The binder covers an extended surface on an XRE family transcriptional regulator from Bacteroides heparinolyticus: a strand near the start of the chain, a helical face mixing hydrophobic and charged side chains, and the beginning of the tail. Every structure and binding outcome here comes from computation, not experiment.

Target: MTHLKARKASNHEAFGTFLMRELSRLHIRRNDFRDVCHMSRTYLEEIKQGKGNYEVDYYEHILRAFEEFTDEEDAHRIYVEGVRLLFPGLTKKDGGQEEV

Starting minibinder, 93 residues: SEEIEVDGELLALAKILAEPPVPPRTRAALLDILREARDNASAEDRADFDIVIREIEAAQGALVPLERVERDLLDFRLRHRFVDGRYVPLPPQ

Folding the sequences together gives this model.
Amino acid sequence: MTHLKARKASNHEAFGTFLMRELSRLHIRRNDFRDVCHMSRTYLEEIKQGKGNYEVDYYEHILRAFEEFTDEEDAHRIYVEGVRLLFPGLTKKDGGQEEV
Amino acid sequence: SEEIEVDGELLALAKILAEPPVPPRTRAALLDILREARDNASAEDRADFDIVIREIEAAQGALVPLERVERDLLDFRLRHRFVDGRYVPLPPQ
């Protein structure tokens, strides 16, 4: 019997950096964000460091949580940018030569 | 038994797009990400992106079960062989 197998995902270090930057920019307290996401302190620390290999719905849930903290346009930007950073292999070649 | 490898990021994004809760504008942006990825994919992987994109586009915002996407990907790979930079149909069995 033949099945599909997903090739291994990239590490999420850039996603973690982006997440912490947006929390800081919006002055969101980590405890408040964790409460909206139903997230442990350990889970947030792992995501911050780019560690862990959680299902994509967990990462999407995290990105959608910004809807509770900012306006619709900003939340949309955060969501799309966050997804791009979760899947760097998909968009790396987009204009993708290192400039500097 | 054997396994056919597919880009894991493609499957993850397909999972997001297969579920209806994504707002229409966000869905469109994610589909653009898929199209961009398709254009940058290897010749071998490009067909997988084409299949997913077509199914999502054909649904016009309706639910597309992830199981159906996965089945269609598998069916394509079982019926073709990648030869000299393109997929060639296998003989019927």

Each design makes its swaps in the best sequence so far, the working design, and is compared with it.

## Design 1: I16Y

I16, in the binder's first helix, rests against target V56 and E60. The takeaway for I16Y is that predicted binding deteriorates sharply. The model cannot place the binder reliably, perhaps because tyrosine is too bulky here.

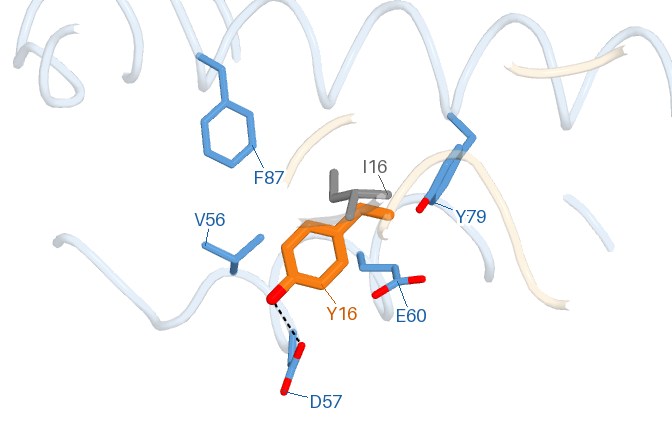
I16Y near target V56, E60 and F87, with the old side chain gray, the new one orange and target residues blue. These views use one predicted model apiece and draw its polar contacts as dashes; some don't hold up in repeat predictions, and the text doesn't count them.

## Design 2: D7Q

D7, on the binder's first strand, only grazes target R7 and L90. Our model suggests that D7Q hinders recognition of the target. The glutamine brushes target L4, the binder shifts, and binder E3 loses its salt bridge to target K5. Disturbed strand pairing may be the cost.

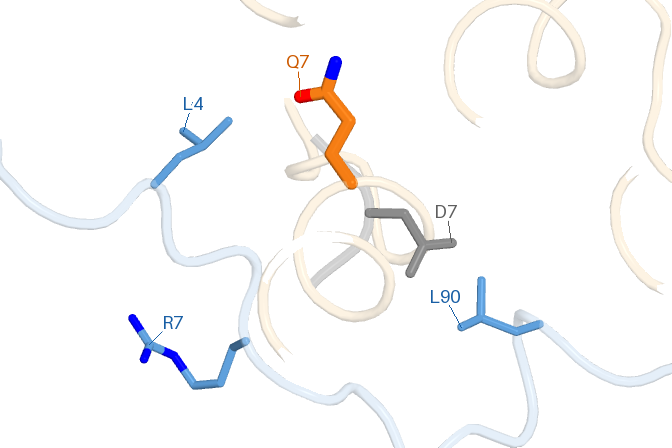
D7Q with target L4, R7 and L90.

## Design 3: E5Q and A37G

The binder's strand residue E5 lies against target R7, and its second-helix A37 meets target L90. Carrying E5Q and A37G, the binder is predicted to hold the target more strongly than the working design does, so both swaps stay.

Q5 keeps the contact with target R7, G37 hardly reaches target L90, and binder R25 gains a salt bridge to target E72. Neither swap can take the credit alone.

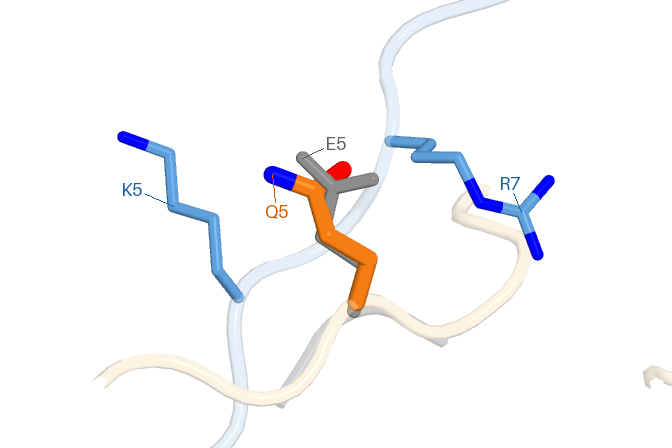
E5Q beside target K5 and R7.

## Design 4: S1T and I16N

S1, at the binder's tip, skims target M1 and H3, while binder I16 sits against target V56, E60 and F87. In the model, S1T with I16N seems highly unfavorable to binding. No dependable arrangement emerges. A polar asparagine in a largely hydrophobic spot is the likelier cause, though the swaps are not tested separately.

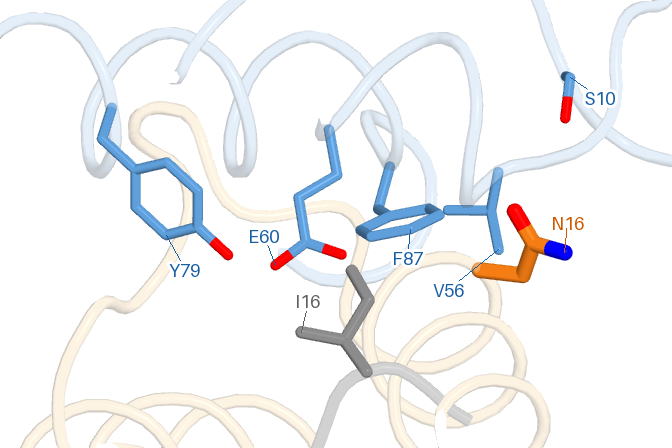
I16N laid onto the earlier design's pose, near target V56, E60 and F87.

## Design 5: L13N

L13, in the binder's first helix, leans on target F87. The complex bearing L13N is predicted to be far looser. Its geometry is uncertain, plausibly because an amide is a poor replacement for leucine against an aromatic ring.

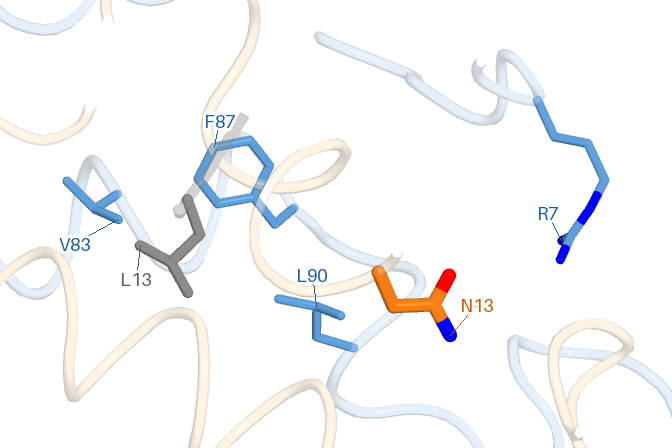
L13N overlaid on the earlier design's pose, with target V83, F87 and L90.

## Design 6: S42K

Binder loop residue S42 makes glancing contact with D94 in the target's tail. The computed verdict on S42K is neutral for binding, and the swap is not kept. Lysine settles against target D94 without forming a salt bridge, and contact with a probably flexible tail may be worth little.

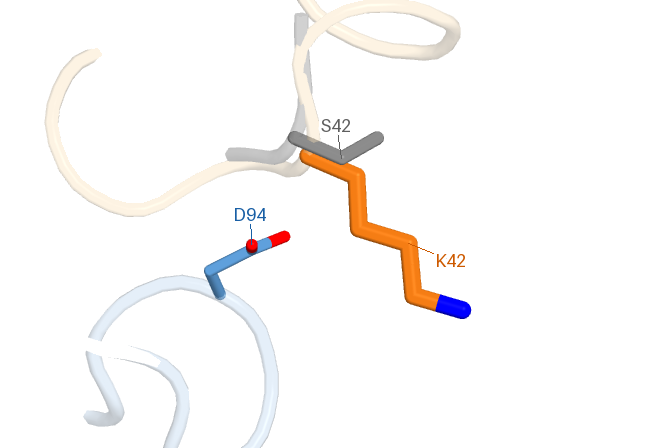
S42K beside target D94.

## Design 7: A12G

A12, in the binder's first helix, touches target V56 and F87. The takeaway for A12G is that predicted binding improves, and the swap joins the working design.

Glycine scarcely meets either residue, but binder I16 now reaches target V83 and binder T26 hydrogen-bonds to target H76, although two salt bridges disappear. Glycine usually destabilizes a helix, yet removing this methyl group may let its neighbors fit better.

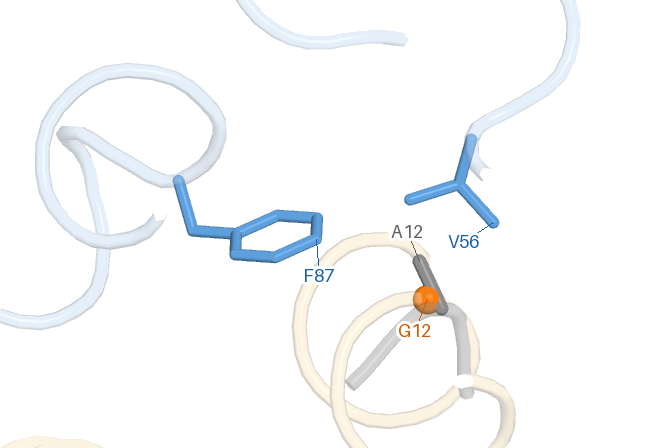
A12G with target V56 and F87.

## Design 8: A29T

A29, in the binder's second helix, sits against target V80. Our model suggests that A29T hinders recognition. Threonine keeps that contact, but amid other rearrangements binder I16 loses target V83 and binder E9 loses a hydrogen bond to target S10. The branched side chain may nudge the helices out of their best fit.

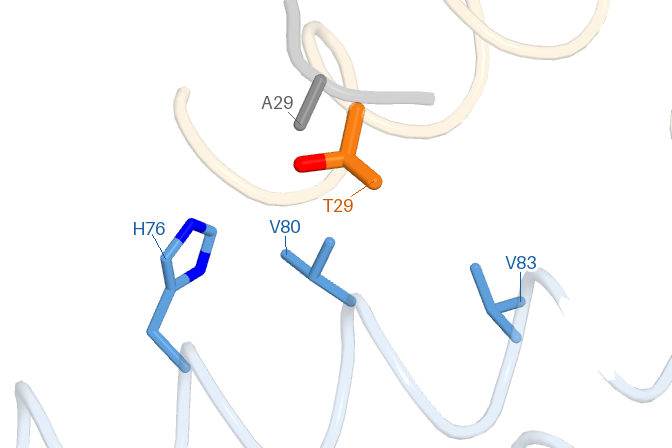
A29T among target H76, V80 and V83.

## Design 9: E2L and E36Y

E2, in the binder's opening loop, hydrogen-bonds to target M1, T2 and H3. Its second-helix E36 forms a salt bridge with target R84 and touches target T91. Carrying E2L and E36Y, the binder has a weaker predicted interaction.

L2 still touches target T2 but hydrogen-bonds only to target H3, while Y36 lies against target T91 and K92 with no salt bridge. Lost polar contacts at either site could be responsible.

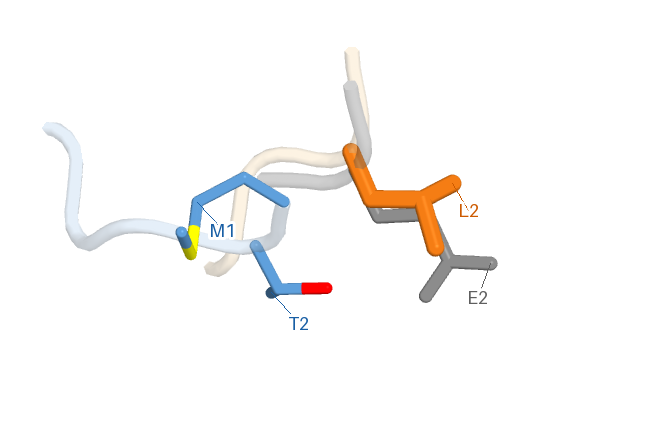
E2L beside target M1 and T2.

## Design 10: E9Y

E9, in the binder's first helix, rests on target F87 and L90 and hydrogen-bonds to target S10 and the backbone of target G89 and L90. E9Y seems unfavorable to modelled binding.

Tyrosine finds many contacts, including hydrogen bonds to target H12 and the target L86 backbone. However, glutamate's bonds vanish, and binder I16 loses target V56, V83 and F87. The ring probably displaces more valuable contacts than it adds.

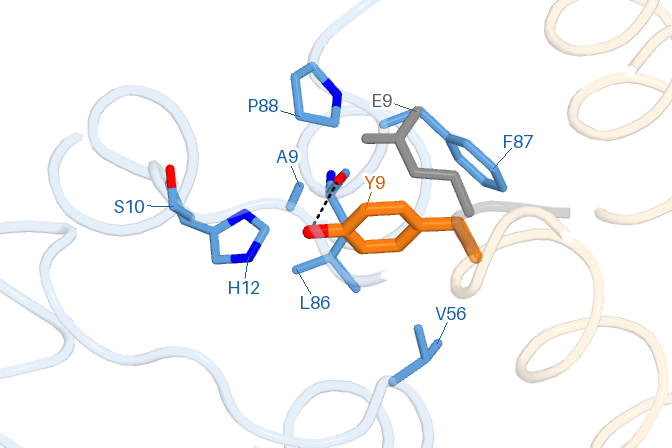
E9Y with target S10, H12, L86 and F87.

## Design 11: L13G

Binder L13 supplies a hydrophobic contact with target F87. With L13G, the complex is expected to be much looser. The model finds no trustworthy placement. Together with L13N, this suggests that the position needs a substantial nonpolar side chain.

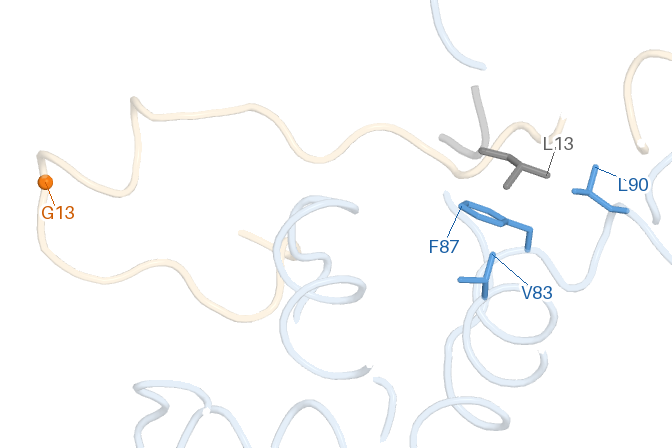
L13G laid onto the earlier design's pose, near target V83, F87 and L90.

## Design 12: P20Y

P20, in the loop after the binder's first helix, has no consistent target contact. The computed verdict on P20Y is stabilizing for binding, and the swap is carried forward.

Tyrosine lies against target D57 and E60 and hydrogen-bonds to the aspartate. The backbone of binder P21 also bonds to target R64, and binder L13 and I16 add contacts with target L90 and Y79. Tyrosine's reach and hydroxyl likely suit this acidic patch, and removing proline may help the loop adjust.

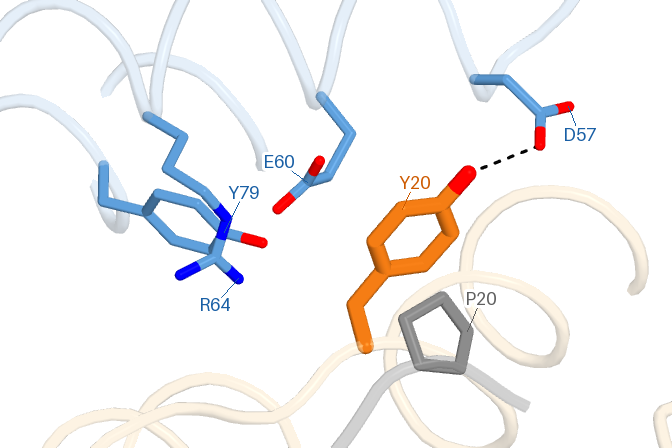
P20Y with target D57, E60, R64 and Y79.

## Design 13: E9D and P23S

Binder E9 hydrogen-bonds to the target's S10 and its G89 and L90 backbone, while binder loop residue P23 has no lasting contact. The takeaway for E9D with P23S is that predicted binding holds steady, and neither is kept.

D9 still touches target F87 and L90 and bonds to the target G89 backbone, while S23 remains unengaged. The shorter carboxylate appears to do enough of glutamate's job.

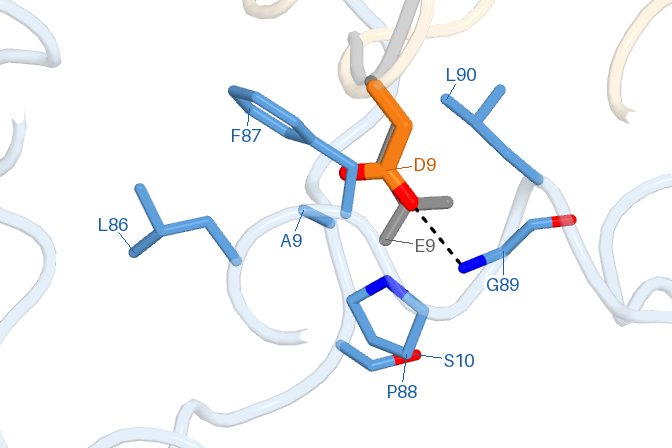
E9D near target S10, F87, G89 and L90.

## Design 14: I33L

I33, in the binder's second helix, meets target R84 and L90. Our model suggests that I33L does little to recognition, so isoleucine stays. Leucine retains both contacts and adds target V83, while binder G37 loses a backbone hydrogen bond to target L90. Either hydrophobic shape apparently fits.

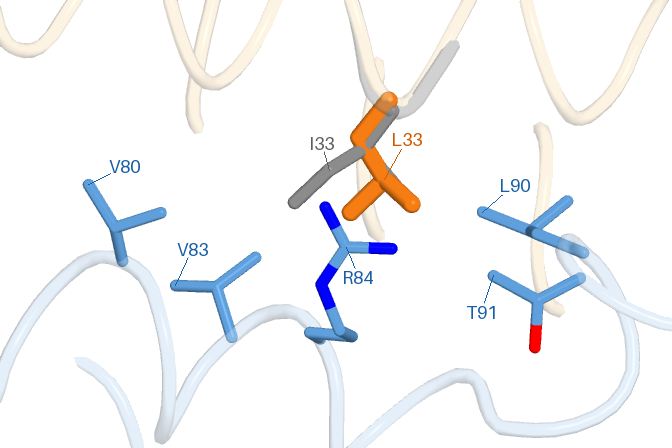
I33L among target V83, R84 and L90.

## Design 15: E9V

Binder E9 both touches and hydrogen-bonds to the target around S10 and the stretch from F87 to L90. Carrying E9V, the binder forms a far weaker predicted interaction. Valine touches only target F87, and binder I16 loses target Y79 and V83. Unlike aspartate or tyrosine, its side chain offers no hydrogen bonds, which may explain the larger penalty.

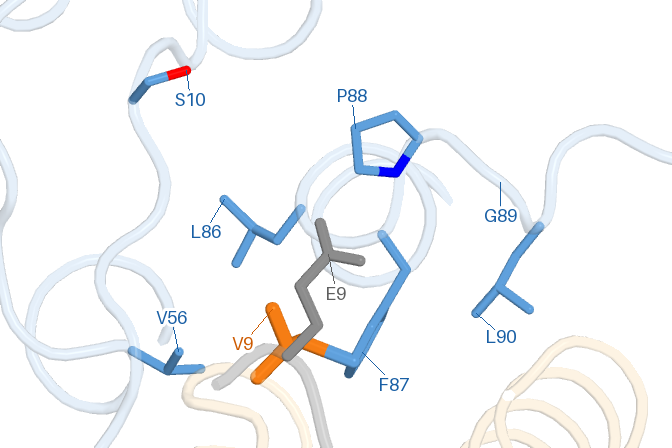
E9V with target S10, F87, G89 and L90.

## Design 16: V22L and T26V

The binder's loop residue V22 and second-helix T26 both touch target Y79, and T26 hydrogen-bonds to target H76. V22L with T26V seems inconsequential for predicted binding, and the pair is left out.

L22 stays on target Y79, and V26 contacts target H76, Y79 and V80. The added packing may offset the loss of threonine's hydrogen bond and of binder R25's salt bridge to target E73.

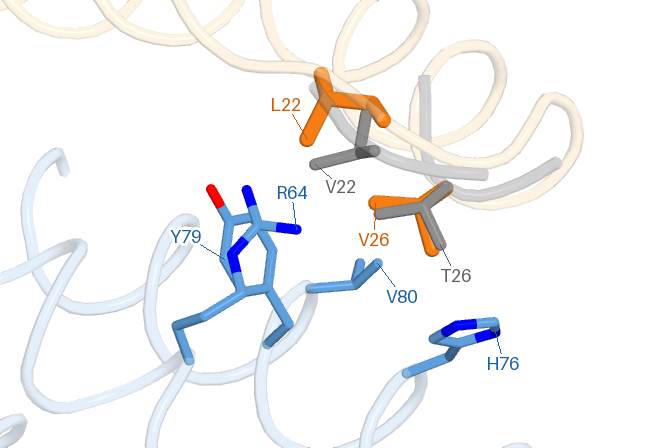
T26V and V22L near target H76, Y79 and V80.

## Design 17: K15H

K15, in the binder's first helix, forms a salt bridge with target D57. The complex bearing K15H is predicted to be about as tight, so lysine remains. Histidine hydrogen-bonds to target D57 and touches target V56, apparently a fair exchange.

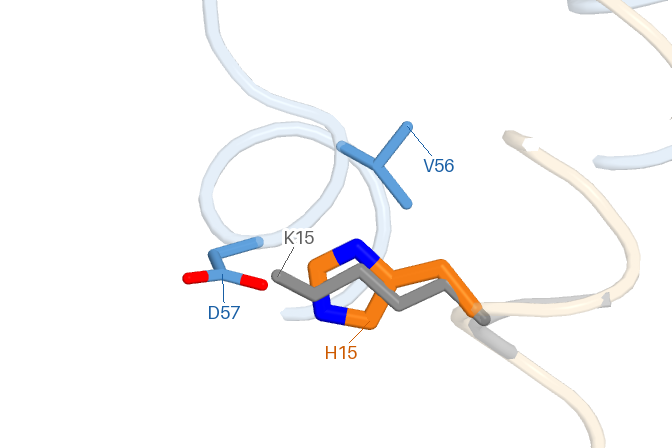
K15H beside target V56 and D57.

## Design 18: Q5E and Y20P

These swaps restore two starting residues. Binder Q5 only brushes target K5, A6 and R7, whereas binder Y20 engages target D57 and E60. The computed verdict on the pair is destabilizing for binding.

E5 touches target K5, P20 merely grazes target E60, and binder P21 loses its bond to target R64. Since P20Y alone improves the prediction, losing tyrosine is the likelier cause.

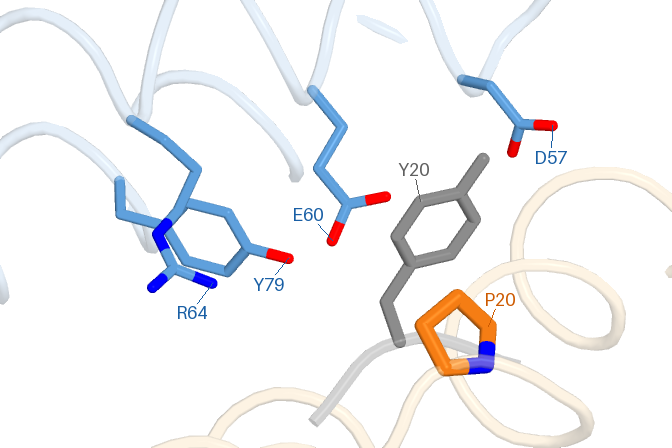
Y20P with target D57, E60, R64 and Y79.

## Design 19: L13F

Binder L13 now lies against target F87 and L90. With L13F, the modelled complex is about as tight as before, and leucine stays. Phenylalanine keeps both contacts and reaches target V83, while binder E9 and I33 lose their packing against target L90. The ring seems to meet the need for hydrophobic bulk, with no net gain.

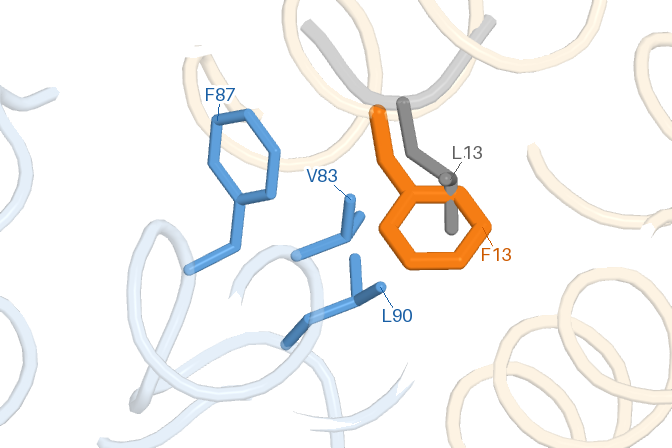
L13F among target V83, F87 and L90.

## What the predictions favor

The best design overall is design 12, which carries E5Q, A12G, P20Y and A37G. It is predicted to bind far better than the start, with a confidently modelled interface.

Its sequence: SEEIQVDGELLGLAKILAEYPVPPRTRAALLDILREGRDNASAEDRADFDIVIREIEAAQGALVPLERVERDLLDFRLRHRFVDGRYVPLPPQ

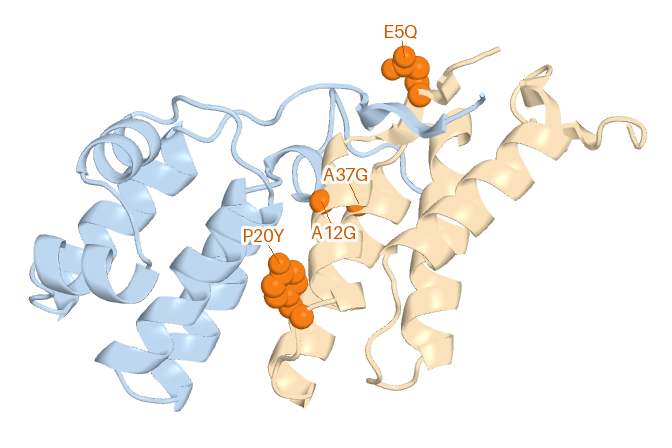
The whole final complex, with the target pale blue, the binder pale orange and side chains that differ from the start as orange spheres.

The predictions favor a first helix fitted closely around target F87. That means a large hydrophobic residue at binder position 13, isoleucine at 16, glycine over alanine at 12, and a carboxylate at 9 to bond with the target's backbone. Nearby, target D57 suits tyrosine at binder position 20 and lysine or histidine at 15.

In the modelled complex, binder residues 2 to 8 pair their backbone with the target's strand. The second helix covers target Y79, V80, V83 and L90, favoring alanine over threonine at binder position 29 and accepting isoleucine or leucine at 33.

The predictions argue most strongly against asparagine or glycine at binder position 13, valine at 9, and tyrosine or probably asparagine at 16. Tyrosine at 9, glutamine at 7 and the combined swaps E2L and E36Y also fare worse. An added contact appears to pay only when the interactions around target F87 survive.